Substitutions in a minibinder against a Nuc-deoxyri-tr2 domain-containing protein

The target was a Nuc-deoxyri-tr2 domain-containing protein from Dothideomycetes.

Target sequence: MDRACRPLSTTTANMSQQTSTSARAIIHKPPHKPDVESPSVILYGGMPTDPEKDWRADLSASLSDLPIAILDPTCDAWDSTWIEDISFQPFKDQVKWEMDHAGIADVIVFHFGGKTDQPITLLELGLYAHTGKAVVCCQEEFSKKGNVQIVCEKYEIAMCDTVEELKREVGERLVAKLPRK

Starting binder sequence: GRENLSPEELAEEAAEMARDIAEEMGDEDPALIEALRAILLEEGVDIAAEDLRERMDEFWEEQGYSEEEREDRRADLARAYYRARARRRARRAQ

Modelled complex:
């Protein structure tokens, strides 16, 4: 019994929207591929283990009144049926989105949680340590903090011990790229 | 930083930061500068941006500004805060 498949349209009608100048941060998530024209930050790191300590939400709120873009790779469509393999297109698309937007971003955040094993965040740090765009926040209890410290020293990457320090570092970098009034 | 600044040093930090923020906002209103100074003295110059924003939003509400006017002022403050911090960091590095 054949299932009807609605083919994806090969043509997307783009409605040009008149530019609006709201002075607020805009959050972009996969699969959305924005035309990012403002200073931007991408948020690499682990998922929170404590809902009240969601570092992405905390950092995003601290930036909310700046005219900047937040590139948040957390994917609402992710579920336990995803196969983490190059052959599974949604996973491949997710990873490509992450890499493409690291290339676009002006600031790349790496957050290492205390009781986490974050091999992908470590891989991403290795990919982008050389770019001059990295800011690291690494909690004391992160099992590989020593390796992260040495990488940050070698590449002159700012390393924060707290999310509060991270907020200040990221905000300063983004505002430095905004026009002066 | 050192957390054990004297009361005089804390007052000097707060006053300097308040003036720097007001300058970056392009606003020399003495009431604005004093509100910033008082908050920075109470909370420290390392106050989180969103906490300073919240405190100043309350100040502007008490001054009678509309929600739309306060939105504009919060945006000005957000940029000014980070620029003032960068200027402070540059001075301390010399």
């Amino acid at each position: 019994m054949d299932r009807a498949c609605r083919p994806l349209s090969t043509t997307t009608a783009n409605m040009s929207q008149q530019t609006s100048t709201s002075a607020r941060a805009i959050i972009h998530k996969p699969p959305h591929k924005p035309d990012v024209e403002s200073p931007s930050v991408i948020l690499y790191g682990g998922m929170p283990t404590d809902p009240e300590k969601d570092w992405r939400a905390d950092l995003s709120a601290s930036l909310s009144d700046l005219p900047i873009a937040i590139l948040d790779p957390t994917c609402d469509a992710w579920d336990s049926t995803w196969i983490e393999d190059i052959s599974f297109q949604p996973f491949k698309d997710q990873v490509k989105w992450e890499m493409d937007h690291a290339g676009i971003a002006d600031v790349i955040v790496f957050h290492f949680g205390g009781k986490t094993d974050q091999p992908i965040t470590l891989l991403e740090l290795g990919l982008y340590a050389h770019t001059g765009k990295a800011v690291v926040c690494c909690q004391e209890e992160f099992s590989k903090k020593g390796n992260v410290q040495i990488v940050c020293e070698k590449y002159e990457i700012a390393m924060c011990d707290t999310v509060e320090e991270l907020k200040r570092e990221v905000g300063e970098r983004l505002v430095a790229k905004l026009p002066r009034k | 930083g050192r957390e054990n600044l004297s009361p005089e040093e804390l007052a000097e930090e707060a006053a300097e930061m308040a003036r720097d923020i007001a300058e970056e906002m392009g606003d020399e209103d003495p009431a604005l500068i004093e509100a910033l100074r008082a908050i920075l003295l109470e909370e420290g110059v390392d106050i989180a941006a969103e906490d300073l924003r919240e405190r100043m939003d309350e100040f502007w509400e008490e001054q009678g500004y509309s929600e739309e006017e306060r939105e504009d002022r919060r945006a000005d403050l957000a940029r000014a805060y980070y620029r003032a911090r960068a200027r402070r960091r540059a001075r301390r590095a010399q």

All structures and binding outcomes described here were predicted by computation, and none was measured in an experiment.

The first step was E54D, in helix 3 of the binder, where the glutamate had no consistent contact with the target. Computed binding went up, and this variant became the parent, the design on which further substitutions were made. The shorter aspartate had no consistent contact either, and binder R53 lost a hydrogen bond to the backbone of target A61, so the contacts did not explain the gain.

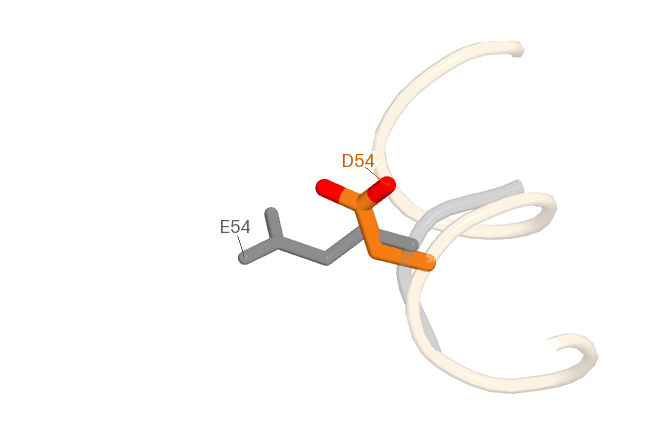
E54D, with the old side chain in gray and the new in orange; target residues, blue in the close-ups, are too distant to appear here. Dashes in these pictures mark polar contacts in a single prediction; only those that persist from model to model count as bonds in the text.

Next, A86Y replaced a helix 4 alanine that just grazed target E172. The variant was predicted to bind much more weakly and was dropped. Tyrosine still only grazed E172, while binder R79 gained a hydrogen bond to the backbone of target P179. The large ring may have been hard to accommodate, but the contacts gave no clear reason for so great a loss.

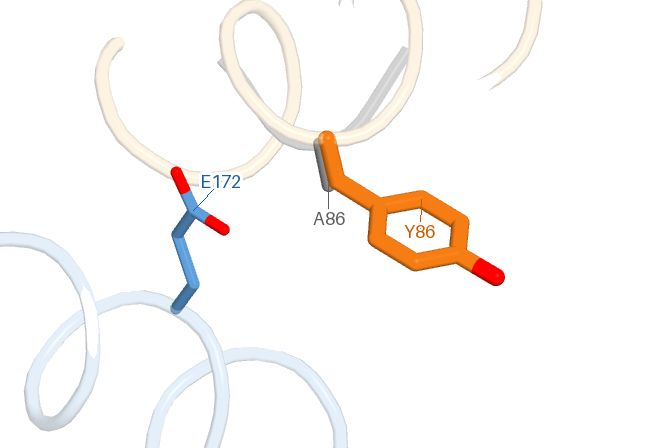
A86Y on the binder, shown with target E172.

In helix 3, A49F changed an alanine that was in light contact with target S62. The result was a better predicted binder and became the new parent. Phenylalanine lay against target D65, and binder R79 now sat near the similarly charged target K181. The ring probably helped by covering target surface that a methyl group could not reach.

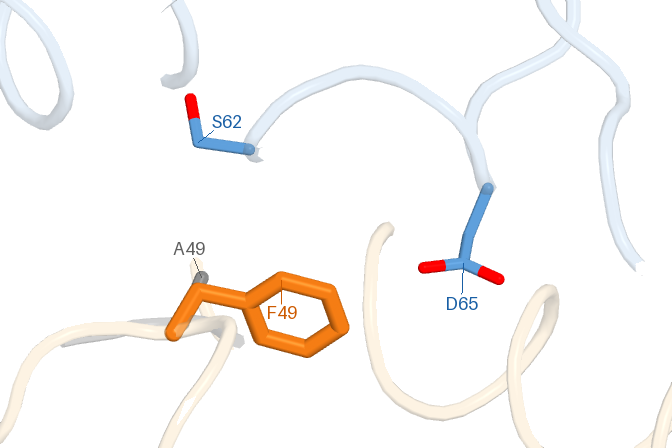
A49F, shown with target S62 and D65.

One turn along that helix, R53A replaced an arginine that formed a salt bridge with target D65. Computed binding went down, so R53 stayed. Alanine had no consistent contact with the target, which suggested that the long, positive side chain had been contributing by pairing with this acidic loop residue.

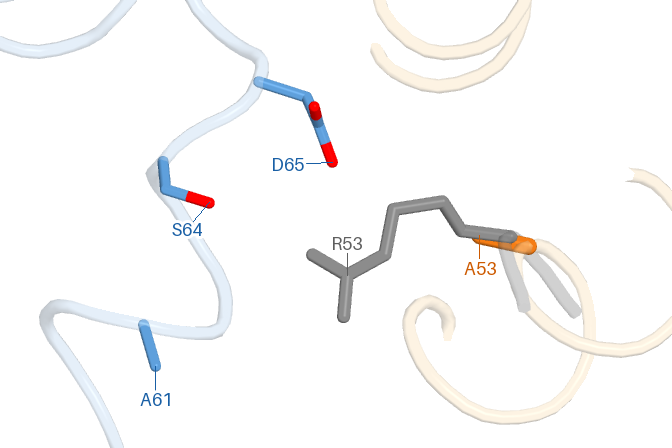
R53A, alongside target A61, S64 and D65.

Y82L altered a helix 4 tyrosine that rested against target L66 in a loop and G171, E172 and V175 in a helix. This substitution was predicted to destabilize the complex greatly and was not kept. Leucine touched the same residues, although binder R74 lost its salt bridge to target D65. Because glycine has no side chain, the helix surface at G171 may suit a broad, flat ring better than a shorter, branched group.

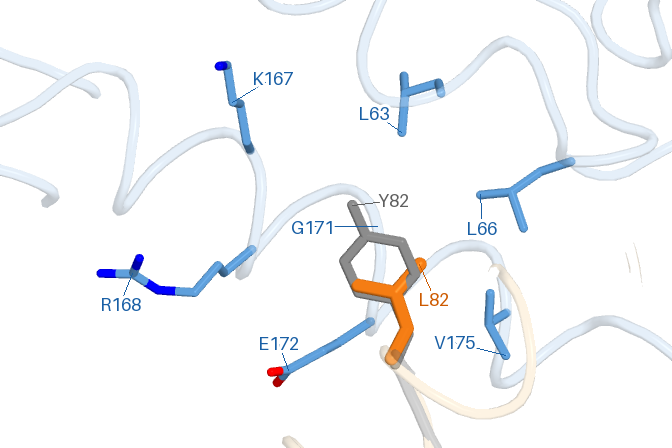
Y82L among target residues including L66, G171, E172 and V175.

The next step, R74L, changed the helix 4 arginine that made that salt bridge with target D65. The variant was a poorer predicted binder, and the parent was retained. Leucine only brushed D65, which binder R53 now leaned against. Binder D76 lost a salt bridge to target K181, and binder R79 was no longer near that lysine. The lost charge pairs, or a nonpolar group beside the acidic D65, could have accounted for the decline.

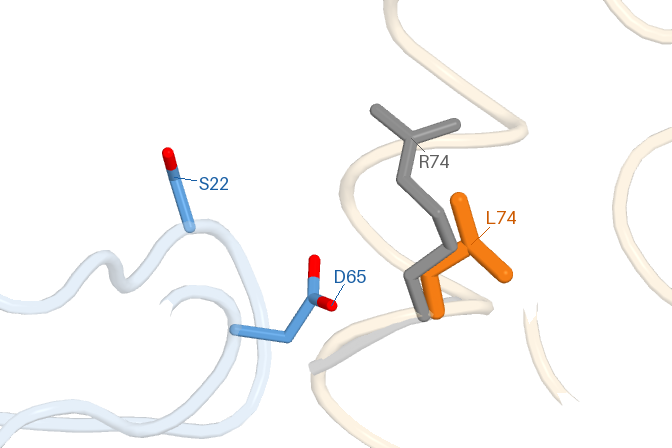
R74L, with target S22 and D65.

Next door, A75D put an acid in place of a binder alanine that sat against target R24. Computed binding fell, and the alanine was kept. Aspartate formed no salt bridge with R24 and made only glancing contact with target A23 and D65. Binder R74 came close to the positive R24, and binder E50 lost its contact with target S62. A small, neutral residue probably fitted here more easily than a negative charge approaching D65.

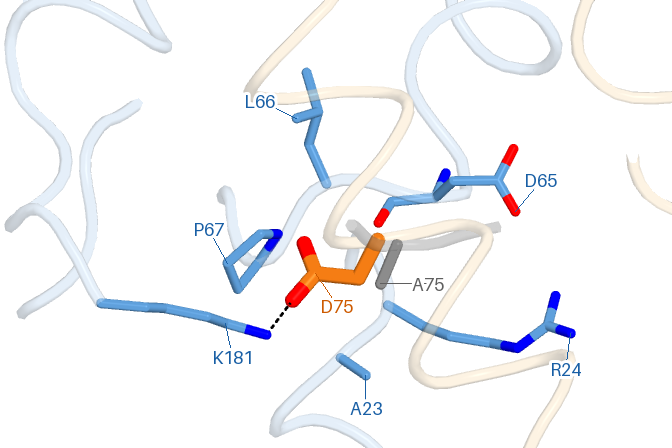
A75D among target residues including A23, R24 and D65.

Y82D returned to the binder tyrosine that covered target L66, G171, E172 and V175. The variant was a far poorer predicted binder and was set aside. It could not be placed reliably on the target, so its contacts were unknown. A short, charged side chain would be expected to do badly beside leucine and valine, particularly with the acidic E172 nearby.

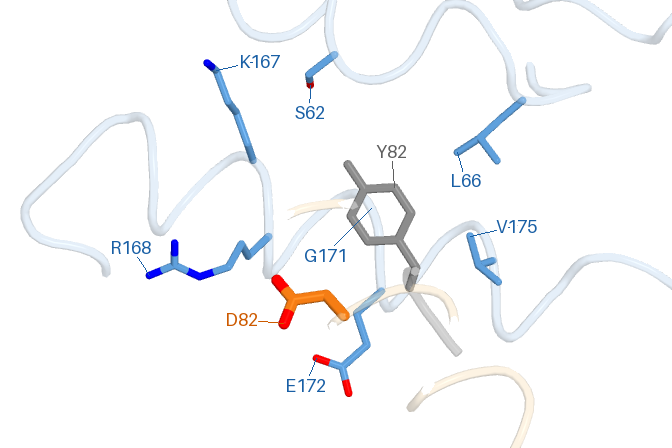
Y82D, with target residues including L66, G171, E172 and V175.

Also in helix 4, R79I replaced an arginine that lay against target L178 and near the positive target K181. This variant was predicted to bind more tightly and became the parent, now carrying E54D, A49F and R79I. Isoleucine kept the contact with L178 and added target P67. The likely benefit was a nonpolar match to those loop residues, along with removal of the repulsion from K181. That apparently outweighed losing the salt bridge from binder D76 to K181 and a hydrogen bond from binder R83 to the L178 backbone.

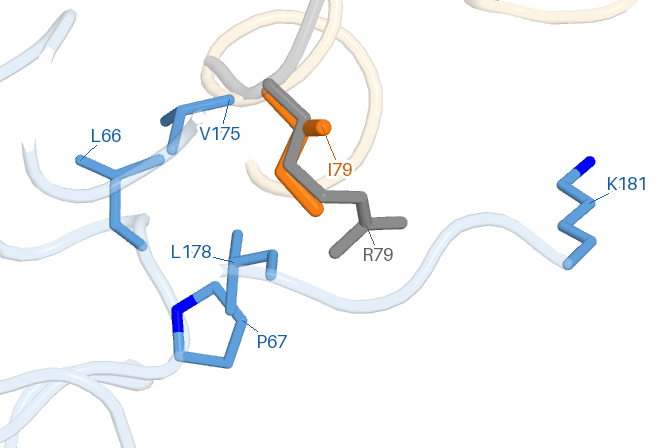
R79I among target residues including P67, L178 and K181.

On this parent, Y82T exchanged the ring lying over target L66, G171, E172 and V175 for a small, polar side chain. Computed binding dropped sharply, and tyrosine remained. Threonine held on to E172 and V175 but lost L66 and G171, and the binder shifted on the target. Among other changes, binder R83 gained hydrogen bonds to the target backbone at V175 and L178, while binder R89 approached the positive target R168. Threonine was probably too small to stand in for the ring.

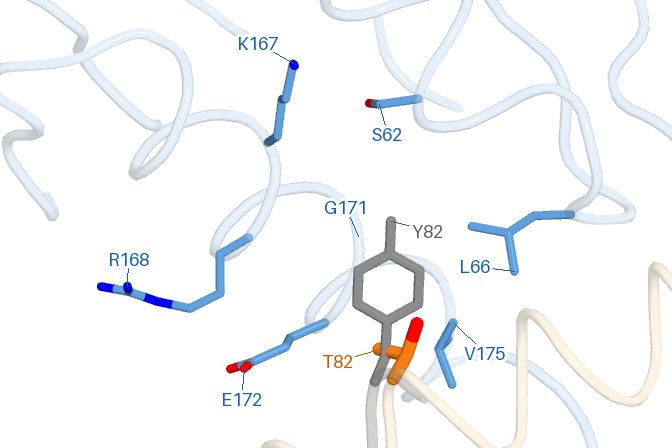
Y82T, alongside target residues including L66, G171, E172 and V175.

R85Q changed a helix 4 arginine that touched both target R168 and E172, sharing the charge of the first and forming a salt bridge with the second. Computed binding was essentially unchanged, so the parent stood. Glutamine only skimmed both residues, and binder E71 and A75 lost their respective contacts with target S22 and R24. Giving up an attraction and a repulsion together may have roughly balanced out.

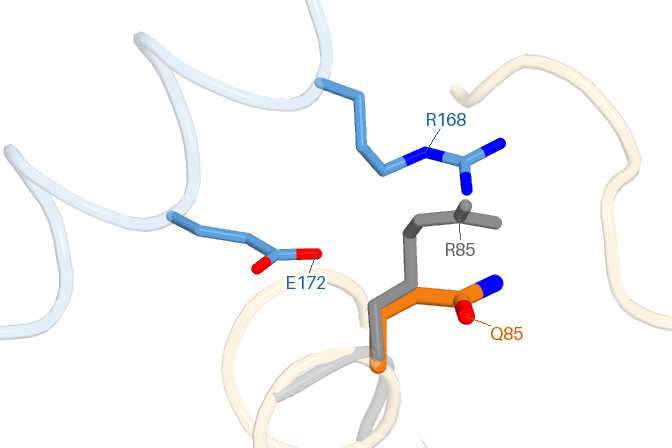
R85Q, shown with target R168 and E172.

With Y82M, methionine took the place of the binder tyrosine against target L66, G171, E172 and V175. The variant was predicted to bind more weakly and was not carried forward, though the loss was smaller than with leucine, aspartate or threonine. Methionine kept G171, E172 and V175 but let go of L66. Its long, flexible, unbranched chain may have followed the target helix better than those alternatives without fully replacing the ring.

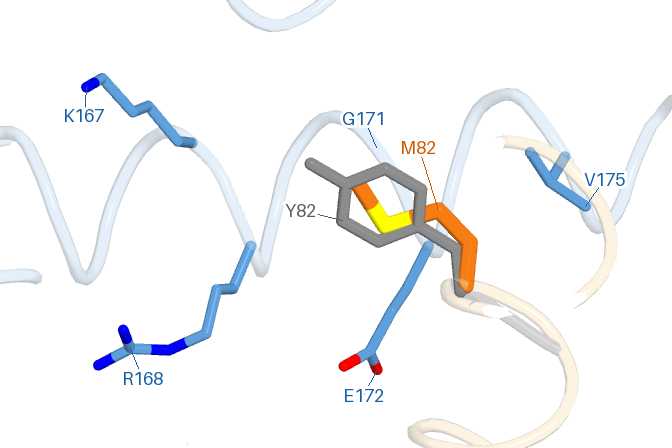
Y82M, with the old binder overlaid on the new pose and target residues including G171, E172 and V175.

Farther along helix 4, R89E reversed the charge of an arginine that formed salt bridges with target E169 and E172. The variant was predicted to bind about as tightly as the parent, which was kept. Both bridges disappeared, the new glutamate sat near the negative E172, and binder R85 no longer pressed against that residue. The contacts did not explain this tolerance, although salt bridges exposed to water often contribute little.

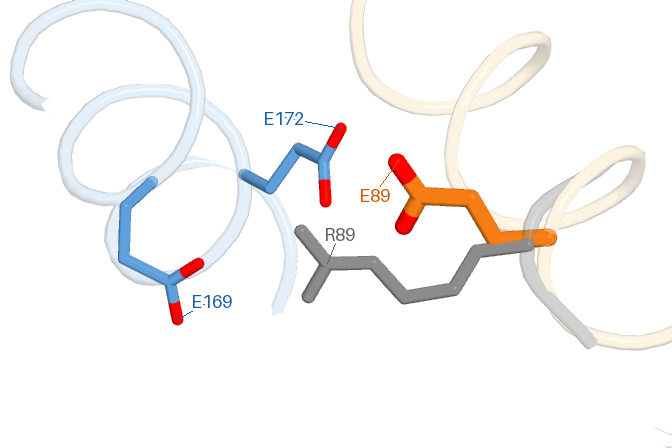
R89E, with target E169 and E172.

R74H revisited the binder arginine paired with target D65. Computed binding held about level, and arginine stayed. Histidine made only slight contact with D65, and binder E50, E71 and A75 eased away from target K167, S22 and R24, respectively. The salt bridge from position 74 therefore seemed dispensable. Since leucine had done worse, a polar side chain may have mattered more than a full charge.

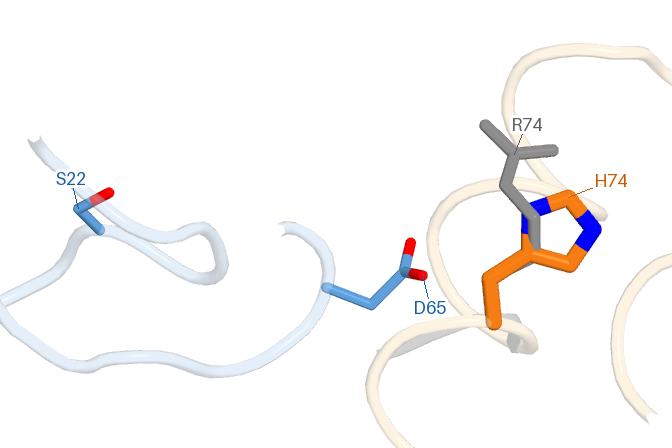
R74H, alongside target S22 and D65.

In the binder loop before helix 3, A48D replaced an alanine that brushed target E164. It was predicted to leave the stability of the complex about the same and was not adopted. Aspartate formed a salt bridge with target R168 but also lay against the negative E164, while binder E50 drew back from E164 and packed less closely with target K167. The gains and costs plausibly cancelled on this surface of mixed charge.

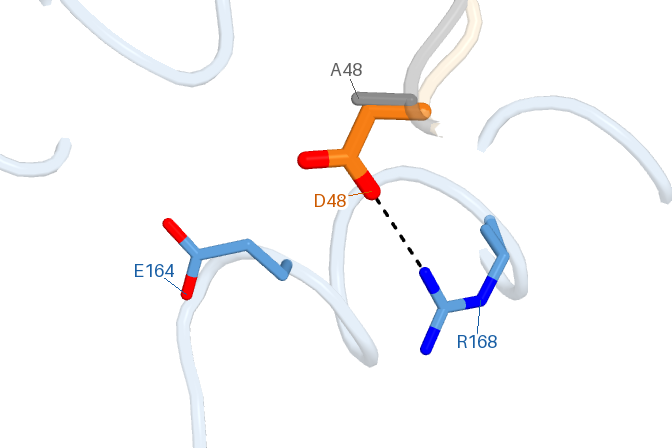
A48D, shown with target E164 and R168.

In the same loop, D46Q changed an aspartate with only marginal contact to target R168. There was no clear change in computed binding, and the parent was retained. Glutamine touched R168 just as lightly, so neither side chain appeared to contribute much.

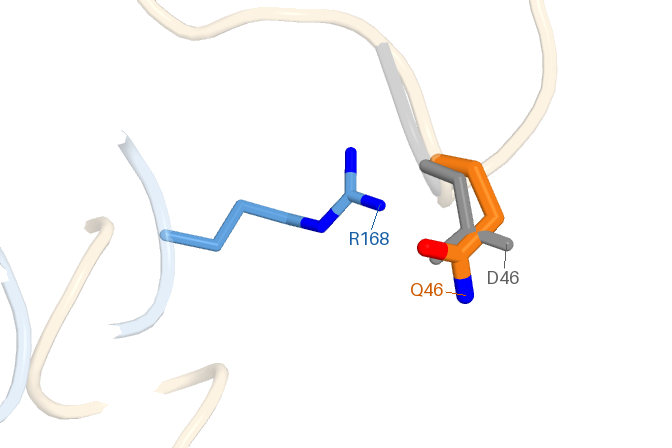
D46Q and target R168, with the old binder overlaid on the new pose.

Back in helix 4, A78L replaced an alanine that sat against target D65 and L66. Computed binding went down steeply, and the substitution was discarded. Leucine touched the same residues, but binder F49 lost its contact with D65, binder R53 lost its salt bridge there, and binder E50 no longer rested on target K167. Binder Y82 gained contact with target R168 and a hydrogen bond to the K167 backbone. The extra bulk probably wedged helix 3 away from the target.

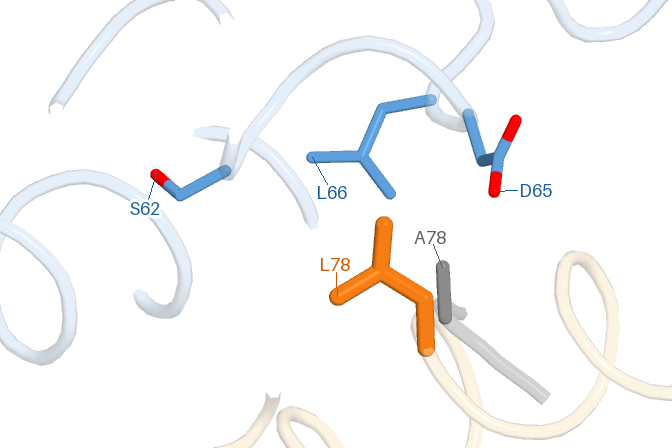
A78L, with target S62, D65 and L66.

The best design of the series combined E54D, A49F and R79I. It was predicted to bind far more tightly than the starting binder, and its interface was modelled with confidence.

Final binder sequence: GRENLSPEELAEEAAEMARDIAEEMGDEDPALIEALRAILLEEGVDIAFEDLRDRMDEFWEEQGYSEEEREDRRADLAIAYYRARARRRARRAQ

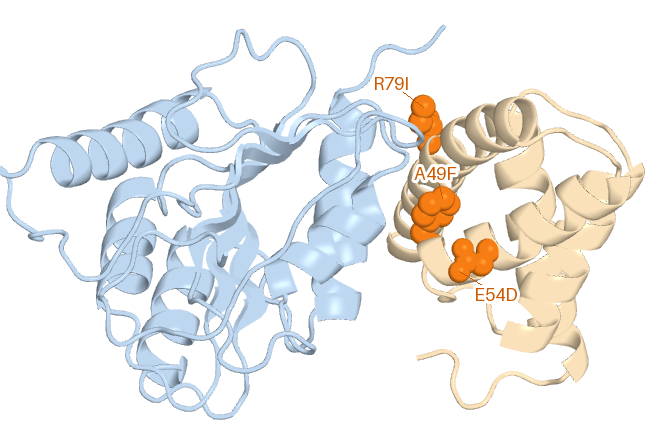
The whole final complex, with the target in pale blue, the binder in pale orange and the substituted side chains F49, D54 and I79 as orange spheres.

Overall, the predictions favored a close fit of binder helix 4 against target D65, L66, P67, G171, E172, V175 and L178. Tyrosine at binder position 82 beat every replacement tried, with methionine the least damaging. At position 79, nonpolar isoleucine was preferred to a positive charge near target K181. In binder helix 3, the predictions favored phenylalanine at 49 and arginine at 53, both meeting target D65, and aspartate at 54 for reasons the contacts left open.

Binder position 74 accepted polar arginine or histidine better than leucine, while the charge changes tried at 46, 48, 85 and 89 made little difference, even when salt bridges were made or broken. Small alanine was favored at binder positions 75, 78 and 86. For tight predicted binding, the things to avoid were an acid at 75, added bulk at 78 or 86, and loss of the aromatic ring at 82.